# Editing a minibinder against Csm2

The target was the CRISPR system Cms protein Csm2 from Paenibacillus.

Target sequence: MWPERYLEDGYYDKKGYLRREIIVEHAEEVADMLAEKELTSATLHRFYNMVLGIVQKFRTTGEYDRVRPQIDELEKFAAQAMKRKASKPAPVEFKQFIQKNVTLANKSEEGLLGFFQHFQSVVAFFPNTEGGGPRGNGNSVHRNHESEKHNSSKKNTSFHKNQSTRR

Starting binder: PSEEDREMAIVIRKMIAKVKKIIQDLMDERNEVARELREALEKAGYTDEEIDDVVFKAWDKFNKPINQLVQILEDLRYMLAQL

This is the structural model for those sequences.
């Protein structure tokens, strides 16, 4: 089930800080729902890497408009992931996740960065039986203050503690 | 802005250009490694899930230095804006 009013208030509050539900409550609910719909960790991380690359290119060039086509292509890739024949197709909920977030990311550079922060949290909460946790913590720091105080490392505790490698 | 500020701005802009070049080169190398690795694993018949896992691990080895350089670049831009 989608979080109630998912993304309806955007990523940021009136003061320009990331909203708690973007980092914690909604990210965990989305991660759990996507795992229930049998999204694979491999597919999740592939798209995470795409978004990371887009953000790195934006930060390096300072040119948001240059990366907008790559943001738009994420929807194409999500549609392709649903239609894969050689491997498990991605669930429609994952395509919807990409579409809802791309809609915001395509409006502004702040939207792109908010999407990246949200995606990092979704990856962090995603169930993992092999310990393939994300490495995206802390490196999306802007001068936007206390992004590092979002407890991303602490929120991964259950993700790490439940790692049992088949034994 | 003072003459010292103008001279400092020139130096900072040169440093920004150098850091951007290094980042772009590292991103190119990361892409090349990922492409070569994906291609080899596809030829060997691995699944997309197995391939993505290996590629993610290789990608991660490049991510830390790139992110550190991006932070340096952002700091330089902030310094320039203060002049």

All structures and effects on binding were computed predictions, not measurements.

## Candidate 1: leucine in place of Asn67

The binder was altered by leucine in place of Asn67, on its second helix, and its predicted grip loosened. Asn67 had hydrogen-bonded to the target's Gln56, whereas the variant could not be placed reliably on the target. Leucine is similar in size but lacks the amide, so losing that bond was a plausible cause. The starting design remained the incumbent, the best so far.

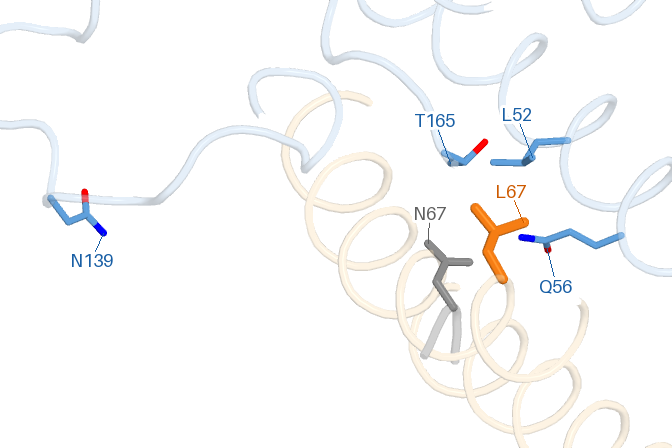
Leucine (orange) in place of the binder's Asn67 (gray), with target residues including Leu52 and Gln56 in blue. These views use one predicted model apiece and draw its polar contacts as dashes; some don't hold up in repeat predictions, and the text doesn't count them.

## Candidate 2: isoleucine in place of Asn67

With isoleucine in place of Asn67, modelled target engagement fell below the incumbent's. Again no dependable binding arrangement emerged. Neither hydrocarbon side chain could hydrogen-bond to the target's Gln56, which suggested that this position needed a polar group. Asn67 stayed.

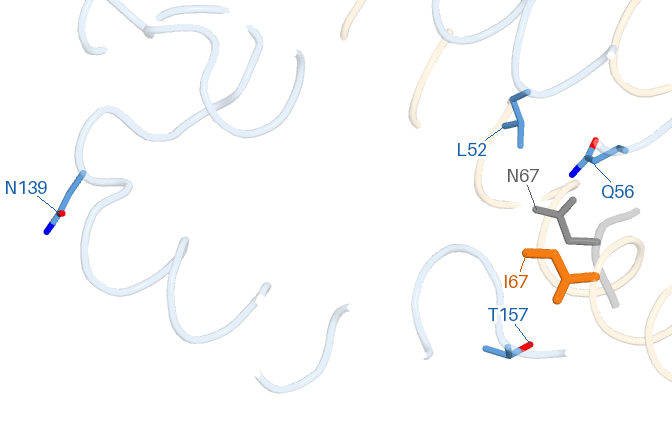
Isoleucine in place of Asn67, shown with the target's Leu52 and Gln56.

## Candidate 3: arginine in place of Ile66

The outcome of arginine in place of Ile66, on helix 2, was a predicted loss of binding. Ile66 had rested against the target's Gln56, but the variant's placement was uncertain. A long, charged side chain may have fitted poorly where a compact, nonpolar one had sat. The edit was dropped.

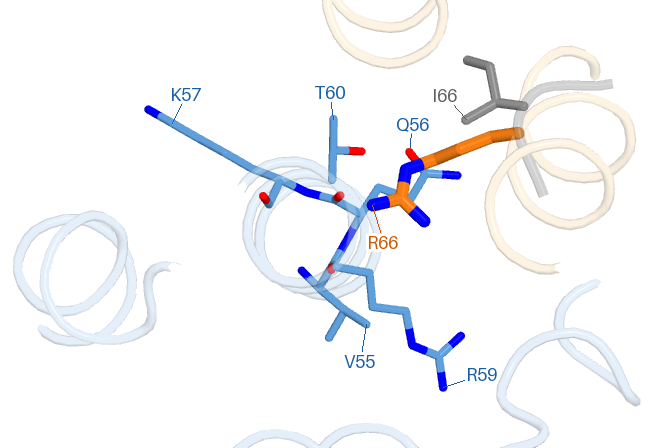
Arginine in place of Ile66, overlaid on the earlier design's pose, with the target's Gln56, Arg59 and Thr60.

## Candidate 4: histidine in place of Arg77

Putting histidine in place of Arg77, late in helix 2, loosened the binder's computed grip. Arginine had hydrogen-bonded to the backbone of the target's Arg59 and Thr60. The shorter histidine probably could not reach as far, although without a trustworthy model of the complex the cause stayed uncertain. Arg77 was kept.

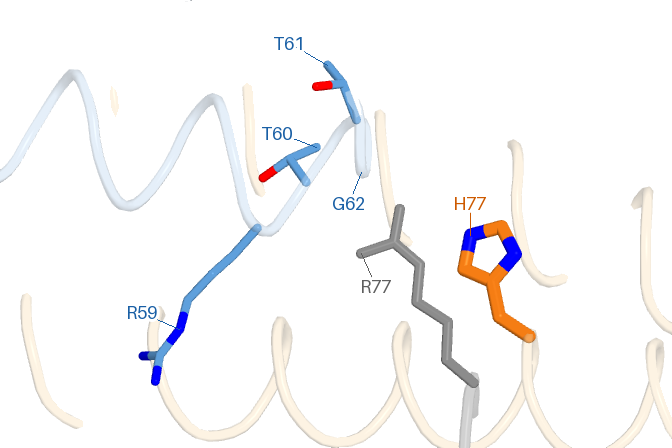
Histidine in place of Arg77, with the target's Arg59, Thr60, Thr61 and Gly62.

## Candidate 5: aspartate in place of Glu49

Aspartate in place of Glu49, on helix 2, improved predicted engagement over the incumbent. Glutamate had only grazed the target's Thr40 and Ala42. The binder now shifted, and Asp49 formed a salt bridge with Arg84 in a target loop. Both side chains are negative, so the benefit presumably came from where the shorter one held its charge. This candidate became the incumbent.

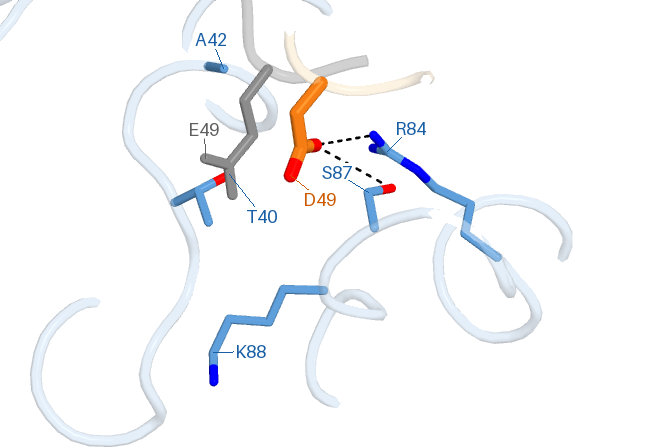
Aspartate in place of Glu49, with the target's Thr40, Ala42 and Arg84.

## Candidate 6: valine in place of Glu74

The result of valine in place of Glu74, on helix 2, was a large loss of predicted binding. Glu74 had formed a salt bridge with the target's Arg59, and the variant found no convincing fit. Valine cannot pair with a charge and is less suited to helices, either of which may have contributed. The incumbent stood.

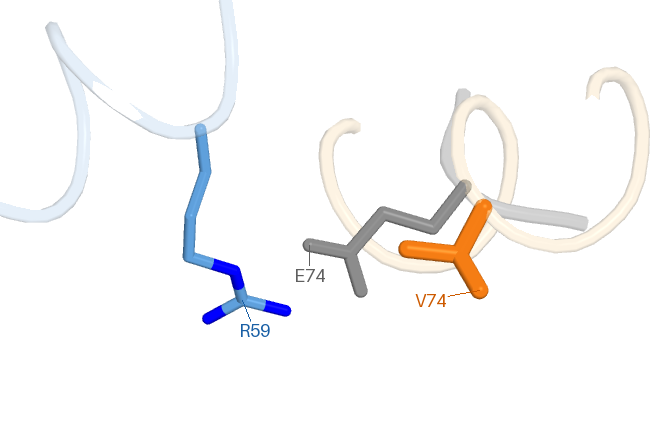
Valine in place of Glu74, overlaid on the earlier design's pose, with the target's Arg59.

## Candidate 7: serine in place of Gln24

The binder received serine in place of Gln24, on helix 1, and its modelled hold weakened. Glutamine had only brushed the target's Thr60, while serine made no lasting contact and the binder moved. So faint a contact did not readily explain the loss. Gln24 was retained.

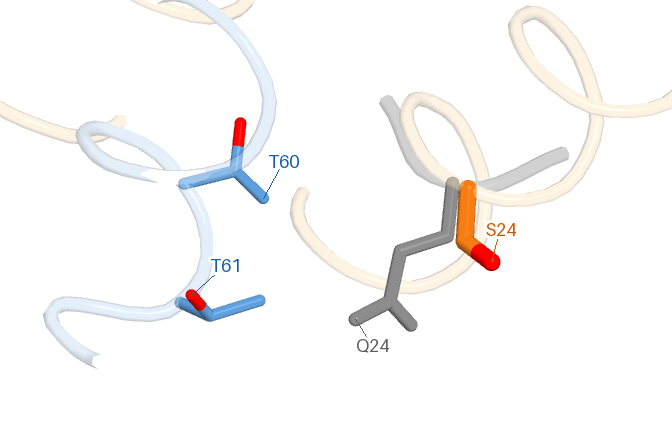
Serine in place of Gln24, with the target's Thr60 and Thr61.

## Candidate 8: asparagine in place of Ile66

With asparagine in place of Ile66, computed engagement fell far below the incumbent's. Isoleucine had packed against the target's Gln56, whereas this variant could not be positioned with confidence. Since both a long charged residue and a small polar one had fared worse, nonpolar packing seemed to matter here. Ile66 stayed.

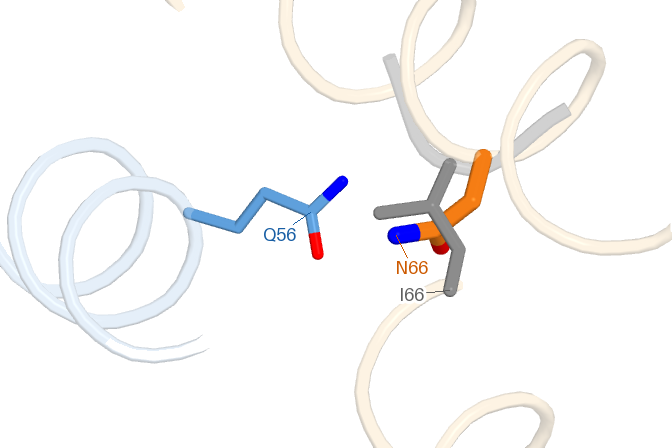
Asparagine in place of Ile66, overlaid on the earlier design's pose, with the target's Gln56.

## Candidate 9: glutamate in place of Gln71

Glutamate in place of Gln71, on helix 2, brought no real change in predicted binding. Glutamine had no consistent partner on the target. The binder shifted, and glutamate just skimmed the target's Arg59, apparently too loosely for their opposite charges to help. The edit was not carried forward.

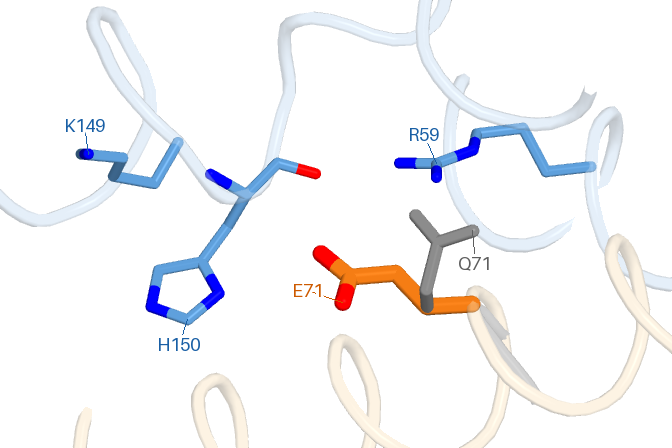
Glutamate in place of Gln71, with the old binder overlaid on the new pose and the target's Arg59, Lys149 and His150.

## Candidate 10: asparagine in place of Phe56

The binder was altered by asparagine in place of Phe56, on helix 2, and its predicted grip tightened greatly. The phenyl ring had lain against the target's His45, Asn49 and Pro134. Asparagine still touched His45 and added a hydrogen bond to the backbone of the target's Ala42.

The binder also resettled, so that its Asp48 packed against the target's Arg84, and its Asp49 packed against and hydrogen-bonded to the target's Thr40. Exchanging a bulky ring for a small amide may have let this stretch of helix seat better. This design, carrying Asp49 and Asn56, became the incumbent.

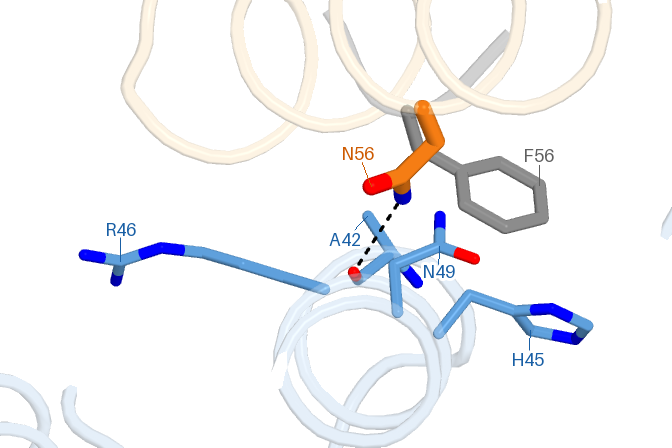
Asparagine in place of Phe56, with the old binder overlaid on the new pose and the target's Ala42, His45, Arg46 and Asn49.

## Candidate 11: glutamate in place of Trp59

Glutamate in place of Trp59, on helix 2, raised modelled engagement above the incumbent's. Tryptophan had leaned on the target's Asn49, whereas glutamate hydrogen-bonded to it. Hydrogen bonds also appeared between the binder's Asp60 and the target's Asn49, and between the binder's Asn63 and the target's Gln56. A carboxylate readily accepts hydrogen bonds from an amide, and removing the large ring may have helped its neighbours reach their partners. Glu59 joined the incumbent.

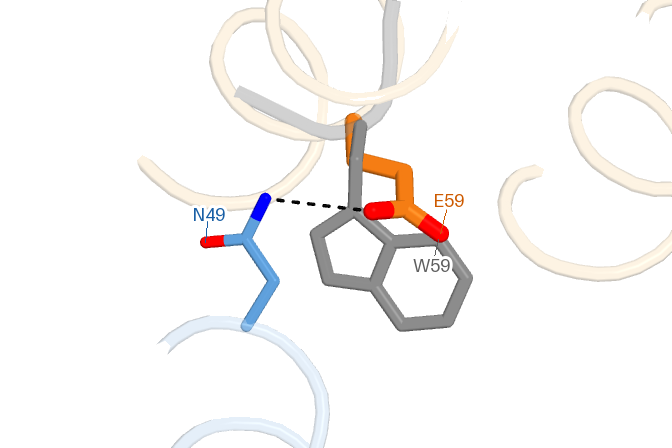
Glutamate in place of Trp59, with the target's Asn49.

## Candidate 12: aspartate in place of Glu74

The outcome of aspartate in place of Glu74 was essentially unchanged predicted binding. The shorter acid preserved the salt bridge with the target's Arg59. Set beside the valine result, this suggested that charge mattered more here than length. The incumbent kept Glu74.

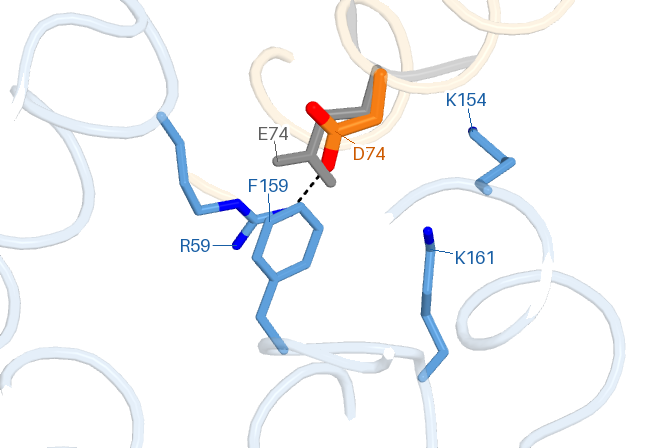
Aspartate in place of Glu74, with the old binder overlaid on the new pose and target residues including Arg59.

## Candidate 13: alanine in place of Asp48

Putting alanine in place of Asp48, early in helix 2, left the computed grip about as it was. Alanine still packed against the target's Arg84 but gave up aspartate's salt bridge to it. Meanwhile the binder shifted, and its Arg38 no longer sat close to that same target arginine. Relief of this repulsion may have offset the lost attraction. Asp48 remained.

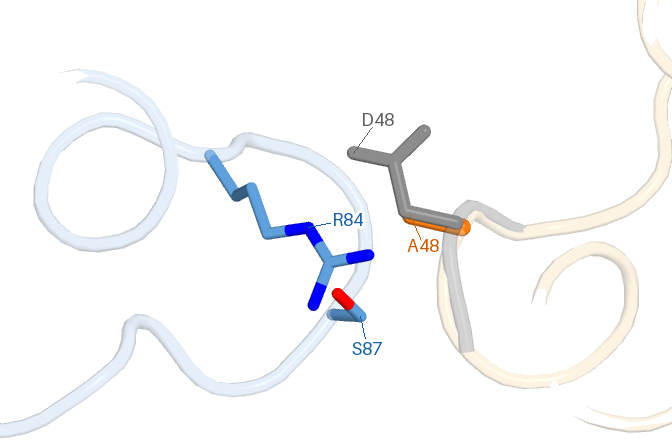
Alanine in place of Asp48, with the old binder overlaid on the new pose and the target's Arg84 and Ser87.

## Candidate 14: histidine in place of Arg77

Histidine in place of Arg77, now alongside Asp49, Asn56 and Glu59, gave predicted engagement comparable to the incumbent's. The hydrogen bonds to the backbone of the target's Arg59 and Thr60 disappeared, and histidine found no stable partner. The same edit had hurt the starting design, so contacts gained since then may have made these bonds dispensable. It was not adopted.

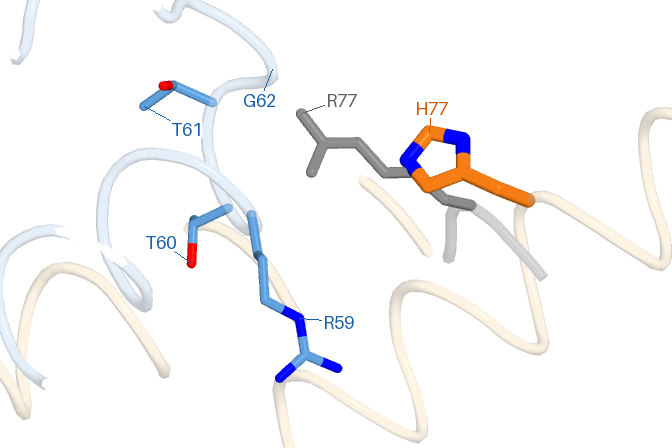
Histidine in place of Arg77, shown with the target's residues from Arg59 to Gly62.

## Candidate 15: glutamate in place of Asp49

The result of glutamate in place of Asp49, restoring the starting residue, was no real change in expected binding. The binder moved, and glutamate kept the packing against the target's Thr40 but not the hydrogen bond. Aspartate's earlier advantage therefore seemed to depend on the surrounding residues and how the binder sat. Asp49 was retained.

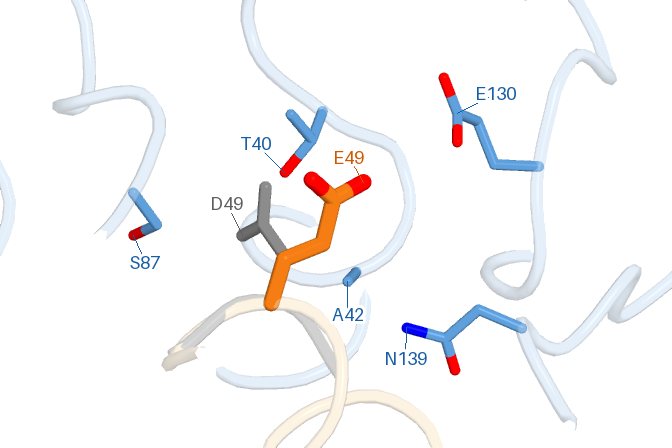
Glutamate in place of Asp49, with the old binder overlaid on the new pose and the target's Thr40, Ala42 and Ser87.

## The final design

Candidate 11 was the best overall, with predicted binding far better than the starting design's. It carried aspartate in place of Glu49, asparagine in place of Phe56 and glutamate in place of Trp59, and its interface was modelled with confidence.

Final binder: PSEEDREMAIVIRKMIAKVKKIIQDLMDERNEVARELREALEKAGYTDDEIDDVVNKAEDKFNKPINQLVQILEDLRYMLAQL

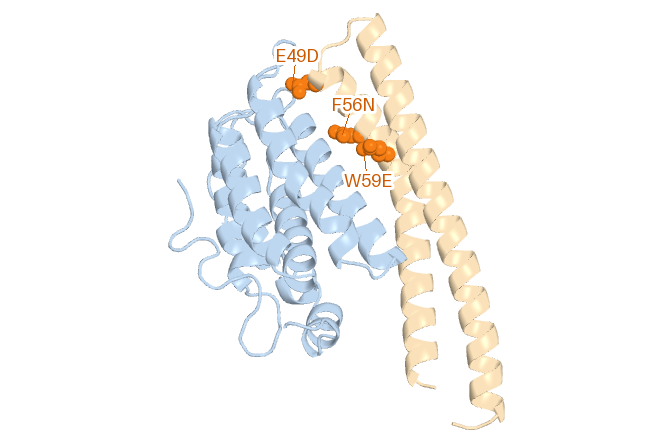
The whole final complex, with the target pale blue, the binder pale orange and the side chains that differ from the start as orange spheres.

## What Csm2 wanted from a binder

The predictions favored an interface carried mainly by the binder's second helix, with hydrogen-bonding side chains rather than large aromatics in its middle. There Asn56 met the backbone of the target's Ala42, while Glu59 and Asp60 shared the target's Asn49. Earlier in that helix, Asp48 and Asp52 paired with the target's Arg84, and Asp52 also with the target's Arg46. Position 48 tolerated alanine, and either acid served at position 49 in the final design.

Around the target's Gln56, the predictions favored nonpolar isoleucine at binder position 66 and a hydrogen-bonding amide at 67. The target's Arg59 was best met by an acid of either length at binder position 74. The binder's Lys20, Ile23, Met27, Val70 and Leu73 added packing, and its Arg30 and Asn63 bonded to the target's Gln56, but like Asp52 and Asp60 these were never varied.

The edits to avoid, by prediction, were polar or charged residues at binder position 66, hydrocarbons at 67, valine at 74 and, for unclear reasons, serine at 24. Arg77 was safer kept, since histidine there was tolerated only once the rest of the modelled interface had improved.